# A minibinder against a plant ADF-H domain

The binder covers a surface of an ADF-H domain-containing protein from Euphyllophyta where a β-strand lies beside a patch rich in aromatic side chains. The 78-residue starting design pairs its first strand with that target strand and lays its second helix across the patch. All structures and effects on binding described here are computed by a model, not measured in a laboratory.

Target sequence: MANSASGMAVEDECKLKFLELKAKRNYRFIVFRIEGQQVVVDKLGCPDESYEDFTSSLPSDECRYAVFDFDFITTENCQKSKIFFIAWSPDTSIVRMKMVYASSKRQIQKGIGWNPSRTPSNRPQRNEL

Starting binder sequence: QFEKIIAEAFKEFFKEFSRETAEVIIELLLSLFEKRKNKSGEFEVRFYDEDKGRIYKVAVFVDKDGDEYKFKVYFEVE

Predicted structure:
Amino acid sequence: MANSASGMAVEDECKLKFLELKAKRNYRFIVFRIEGQQVVVDKLGCPDESYEDFTSSLPSDECRYAVFDFDFITTENCQKSKIFFIAWSPDTSIVRMKMVYASSKRQIQKGIGWNPSRTPSNRPQRNEL
Amino acid sequence: QFEKIIAEAFKEFFKEFSRETAEVIIELLLSLFEKRKNKSGEFEVRFYDEDKGRIYKVAVFVDKDGDEYKFKVYFEVE
């Protein structure tokens, strides 16, 4: 039997929705949760939702991951956006789930293509915490 | 209090960003902190600067002890 210690899967919808967010900017945020042995989409935020809507979507006693698409206008009146990755880990969450979320963070980042410009490497990251 | 600490801690990192970008990042961090400040826990925000190929990380830890809380903020550039 294969060891599944590093085998957290990422459901295809997670990547598809993130790509849709990047290409069409039709979501303000995406919240992800772990269900069994895979990461799934928990909630999609519409473009008109606020920071308070986003933070209200994060449970007070459960872990989540999220991406948030922040729009702003530069002093040159140009529309720009930044996409944030958030890891949310309340101390009232079950210890096992906090550990699973901490150890699976890289899996969801890679699974949705958070850092597509980085070349994959099998060498340890020097500053990874 | 937290806003001021974050703004000062980010001063060195925000030299690479416009004022508007810095204010946005601070506002997101404040929104997450307000949800966390009355309970223990942590959150982490990462964002990618495509122009420089850098990842910026902010990790916030909140430890509530009775009616008081303490927090730590860590900044990292990868």

Each candidate carries one substitution in the binder and is compared with the parent, the best design up to that point.

## The paired strand and the loop before it

Y48F, in the binder's first strand, comes out behind in the prediction, and the starting design remains the parent. The tyrosine only grazes target K82, I83, W114, N115 and S117, and phenylalanine keeps just the faint contacts with I83 and W114. The hydroxyl may suit this partly polar edge, although such light contacts offer little explanation.

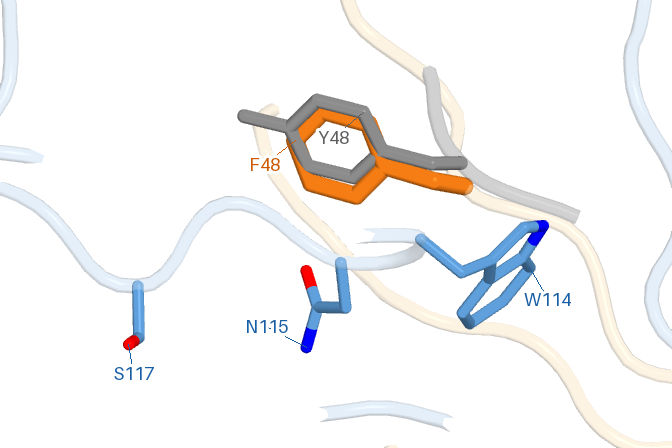
Y48F beside target W114, N115 and S117, with the old side chain in gray, the new one in orange and target residues in blue. Dashes in these pictures mark polar contacts in a single prediction; the discussion ignores those that don't recur across predictions.

Computed binding goes up with S40G, which becomes the parent. This loop position keeps its backbone hydrogen bond to target D91 while giving up the serine's side-chain contact there. New hydrogen bonds join the backbone of binder G41 to D91, and binder R36 to the backbone of target S60. Glycine's flexibility probably lets the loop settle more closely, despite binder D63 now lying near the like charge of D91.

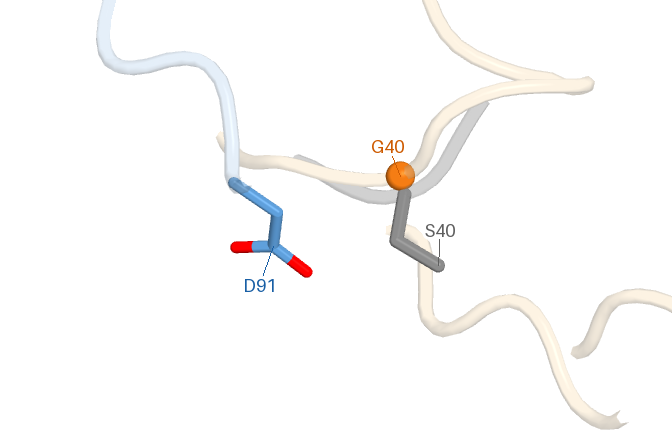
S40G and target D91.

G41W, one step along the loop, is predicted to be very harmful and is discarded. The glycine backbone hydrogen-bonds to target D91, whereas with tryptophan the model finds no reliable placement for the binder. The loop may lack room for a side chain here, or need a backbone shape that favors glycine.

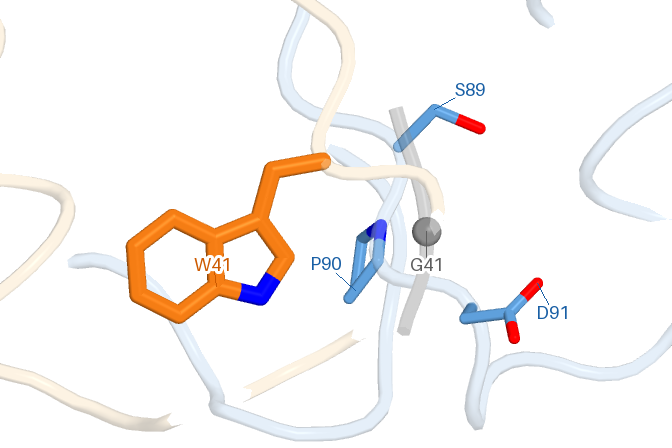
G41W with target S89, P90 and D91.

With R46I, in the first strand, predicted affinity is essentially unchanged, so the parent keeps arginine. Both residues make a backbone hydrogen bond to target F85 and rest against it. Isoleucine removes a positive charge near target K105, but binder K39 loses its hydrogen bond to target S60, and these effects may cancel.

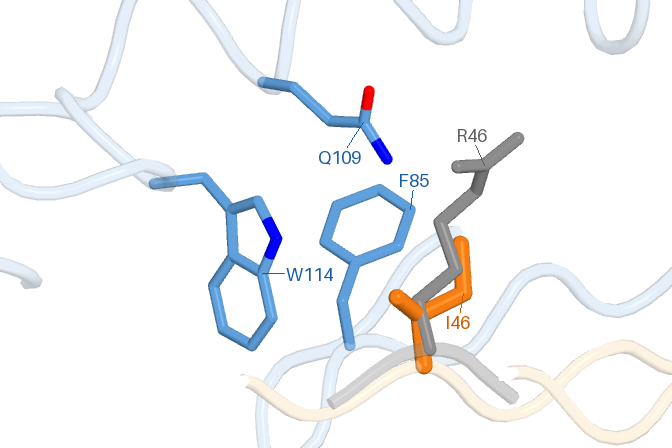
R46I with target F85, Q109 and W114.

## The helix face and its surroundings

L28F comes out ahead in the prediction and is carried forward. From the second helix, leucine touches target F54 and F84; phenylalanine keeps these and also reaches Y51, F70 and I86. The larger ring appears to fill this aromatic hollow more completely. Binder S31 gains a hydrogen bond to target T55, and binder V45 and F47 meet target I86 and K82, although the bond from binder K39 to target S60 is lost.

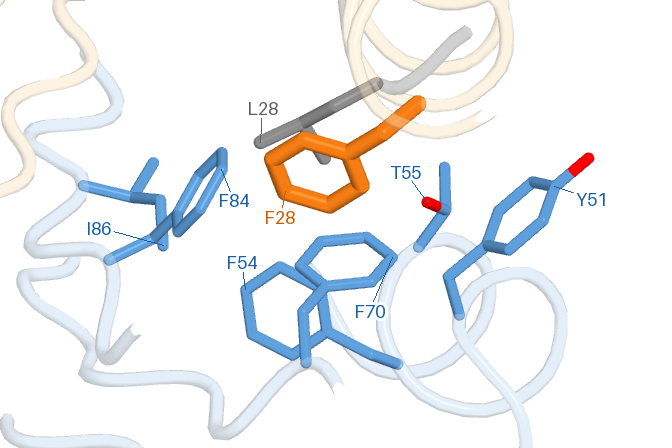
L28F among target Y51, F54, T55, F70, F84 and I86.

Predicted affinity decreases sharply with G41L, back in the loop, and the parent stands. In place of the glycine's backbone bond to target D91, there is again no dependable model of the complex. Leucine is smaller than tryptophan yet fares similarly, suggesting that the position needs glycine's compactness or backbone freedom.

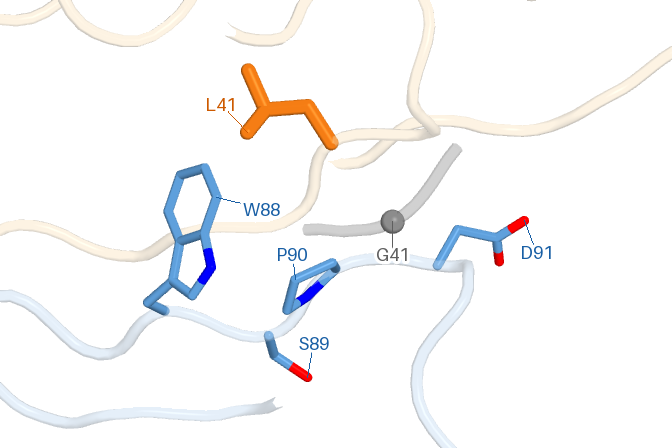
G41L with target W88, S89, P90 and D91.

Computed binding goes down for S31L, on the second helix, which is not retained. Leucine still lies against target Y51 but cannot form the serine's hydrogen bond to target T55. The binder's first strand also loses contacts, including the salt bridge from its D49 to target K82, while new ones arise at target W114, R126 and L129. The extra bulk may disturb how the binder sits.

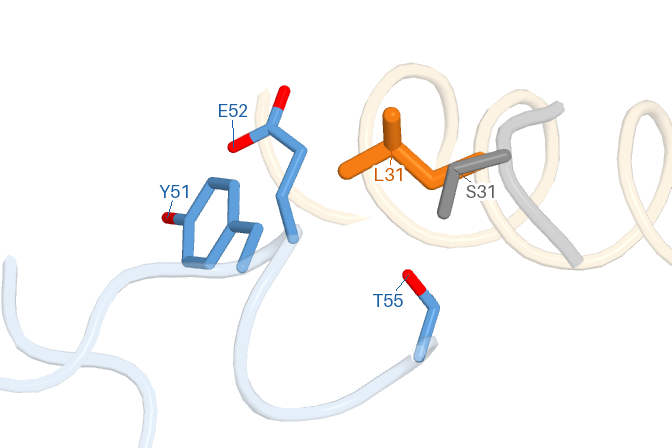
S31L with target Y51, E52 and T55.

V73F, in the binder's third strand, leaves computed binding about level and is not adopted. Valine touches L129 at the target's C-terminus, whereas phenylalanine has no consistent partner. Elsewhere, binder E20 gains a hydrogen bond to target T75. The L129 contact seems to contribute little.

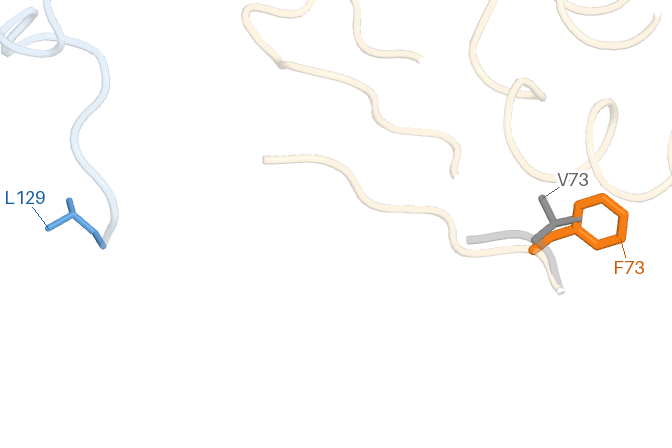
V73F and target L129.

F43L, in the first strand, falls far behind in the prediction and is dropped. Leucine still meets target W88, but several helix contacts disappear: binder L32 leaves W88 for target T55, binder F28 loses target I86, and binder S31 loses its hydrogen bond to T55. The phenylalanine ring plausibly braces the helix as well as touching the target.

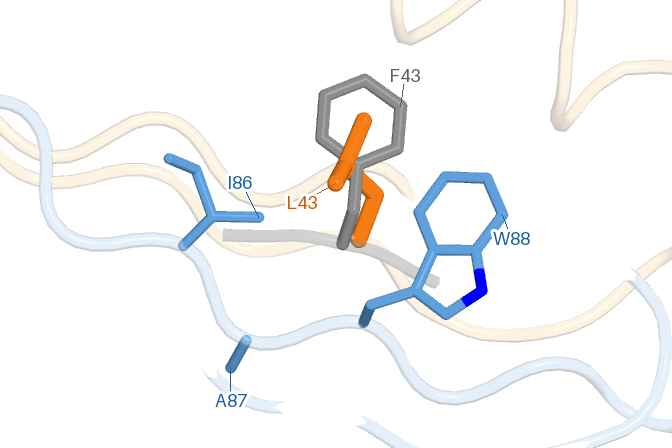
F43L with target I86, A87 and W88.

The helix substitution K35I is predicted to be harmless but no improvement, so lysine stays. Isoleucine preserves the contacts with target T55 and W88 while giving up hydrogen bonds to the backbone of target T55 and L58. The bond from binder S31 to T55 goes too. Nonpolar contact may be enough here, since exposed hydrogen bonds compete with water.

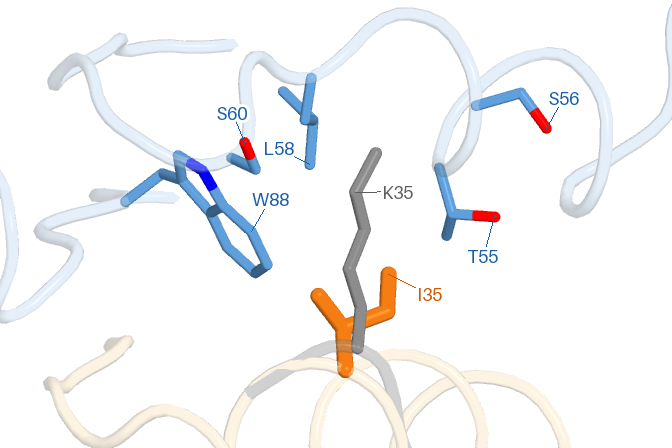
K35I with target T55, S56, L58, S60 and W88.

## The strand, the helix and the rim

Predicted affinity increases when R46I is made in the parent that now carries F28, and this candidate becomes the new parent. In this background arginine offers only its backbone hydrogen bond to target F85. Isoleucine keeps that bond and nestles against target F85 and W114. Binder I55 also reaches target P116, while binder E44 loses some contact with target K105. A branched, nonpolar side chain suits a strand facing aromatic rings, but the earlier neutral result suggests that its value depends on how the rest of the binder is seated.

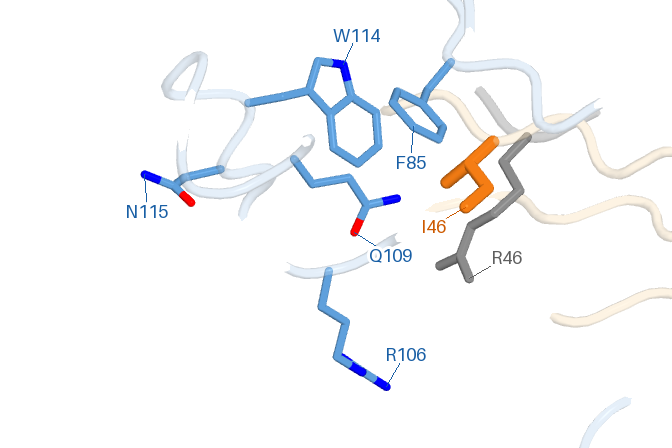
R46I with target F85, R106, Q109, W114 and N115.

V24S makes no appreciable difference to predicted affinity, and valine is kept. Serine at this helix position touches target F70 and F72 just as valine does. The site apparently tolerates a small polar residue despite its aromatic neighbors.

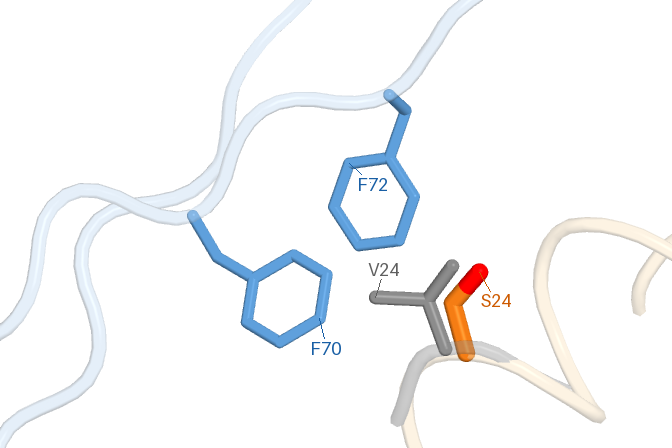
V24S with target F70 and F72.

With L32A, further along the helix, computed binding goes down steeply, and the substitution is rejected. Leucine lies against target W88, whereas alanine touches only target T55, and the binder shifts on the target. Hydrogen bonds from binder E27 to target Y51 and from binder K35 to the T55 backbone are lost. Leucine's bulk probably holds the helix in register.

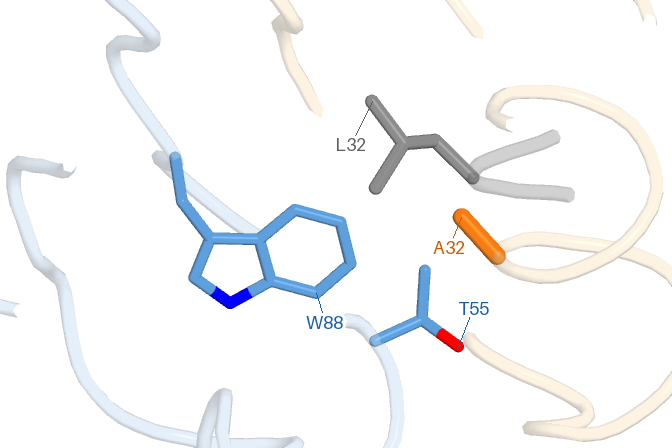
L32A with target T55 and W88, the old binder superimposed on the new placement.

I26R, also in the second helix, is predicted to be harmful and is not kept. Neither residue makes lasting contact with the target, and binder K39 actually gains a contact with target S60 and a salt bridge to target D61. The contacts do not explain the decline; an effect on the binder's own fold is possible.

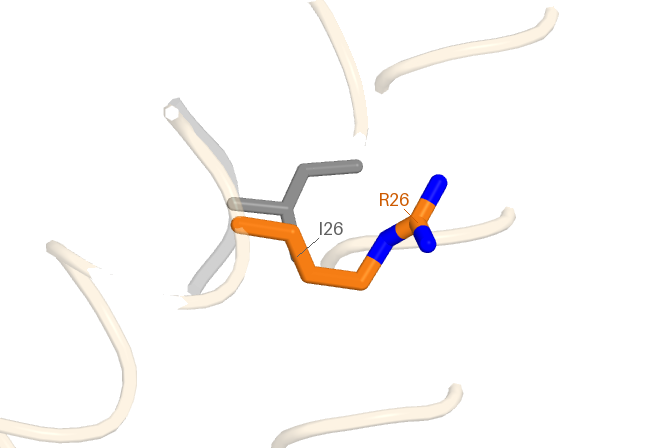
I26R, with no target residue close enough to be drawn.

G40E comes out behind in the prediction, so glycine remains in the loop. The backbone hydrogen bond to target D91 survives, but glutamate brings a negative charge up against that aspartate. Binder R36 loses its bond to the target S60 backbone, and binder S31 parts from target T55. Since serine also trails glycine here, simply having a side chain may be a cost, to which repulsion could add.

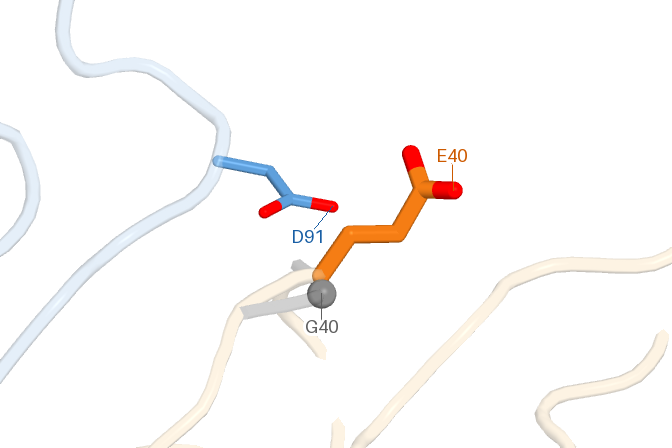
G40E and target D91.

For V73L, computed binding holds steady and the parent is unchanged. Neither valine nor leucine engages the target consistently in this background. Together with V73F, this suggests that the position has little influence on the interface.

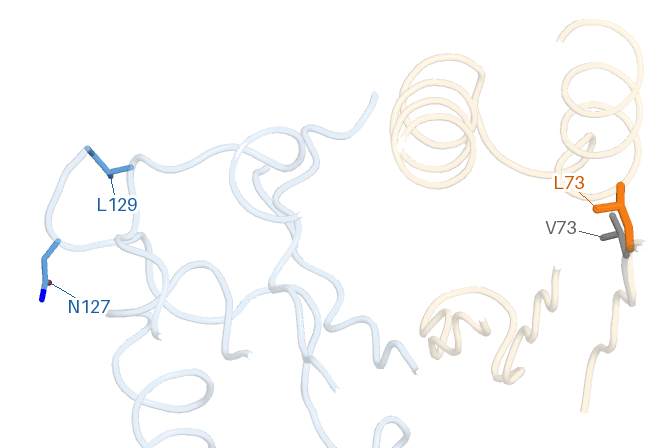
V73L with target N127 and L129.

## The interface as a whole

The best design carries L28F/S40G/R46I. It comes out far ahead of the starting design in the prediction, and its interface is modelled with confidence.

Final binder sequence: QFEKIIAEAFKEFFKEFSRETAEVIIEFLLSLFEKRKNKGGEFEVIFYDEDKGRIYKVAVFVDKDGDEYKFKVYFEVE

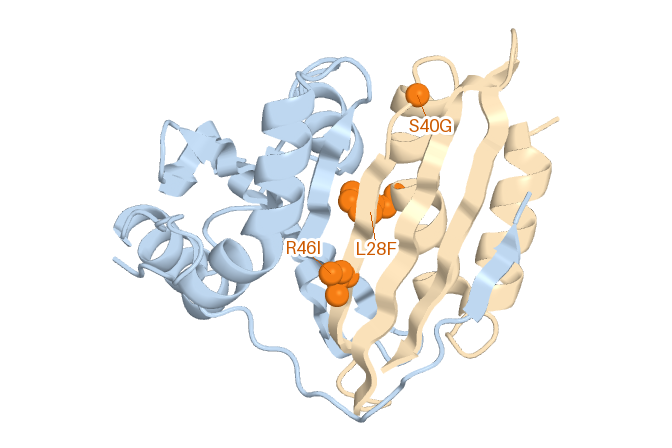
The whole final complex, with the target in pale blue, the binder in pale orange and the side chains that differ from the start as orange spheres.

The predictions favor a binder that pairs a strand with the target and covers the adjoining aromatic patch. Binder E42, E44 and I46 form backbone hydrogen bonds with target S89, A87 and F85. Salt bridges from binder E44, D49 and D51 to target K105, K82 and K80 accompany the pairing, although their importance is not tested directly.

The preferred side chains at the center are large and nonpolar. Binder position 28 favors phenylalanine in the hollow formed by target Y51, F54, F70, F84 and I86, and binder L32 and F43 both need their bulk beside target W88. With F28 present, isoleucine at binder position 46 suits target F85 and W114. The loop facing target D91 favors glycine at binder positions 40 and 41, and binder S31, Y48 and I26 each do better than the replacement tried. Binder positions 24, 35 and 73 tolerate the changes tested.

In the predictions, the changes most to avoid are shrinking binder residue 32 or 43 and putting a bulky side chain at 41, followed by enlarging 31 or placing an acid at 40, beside target D91.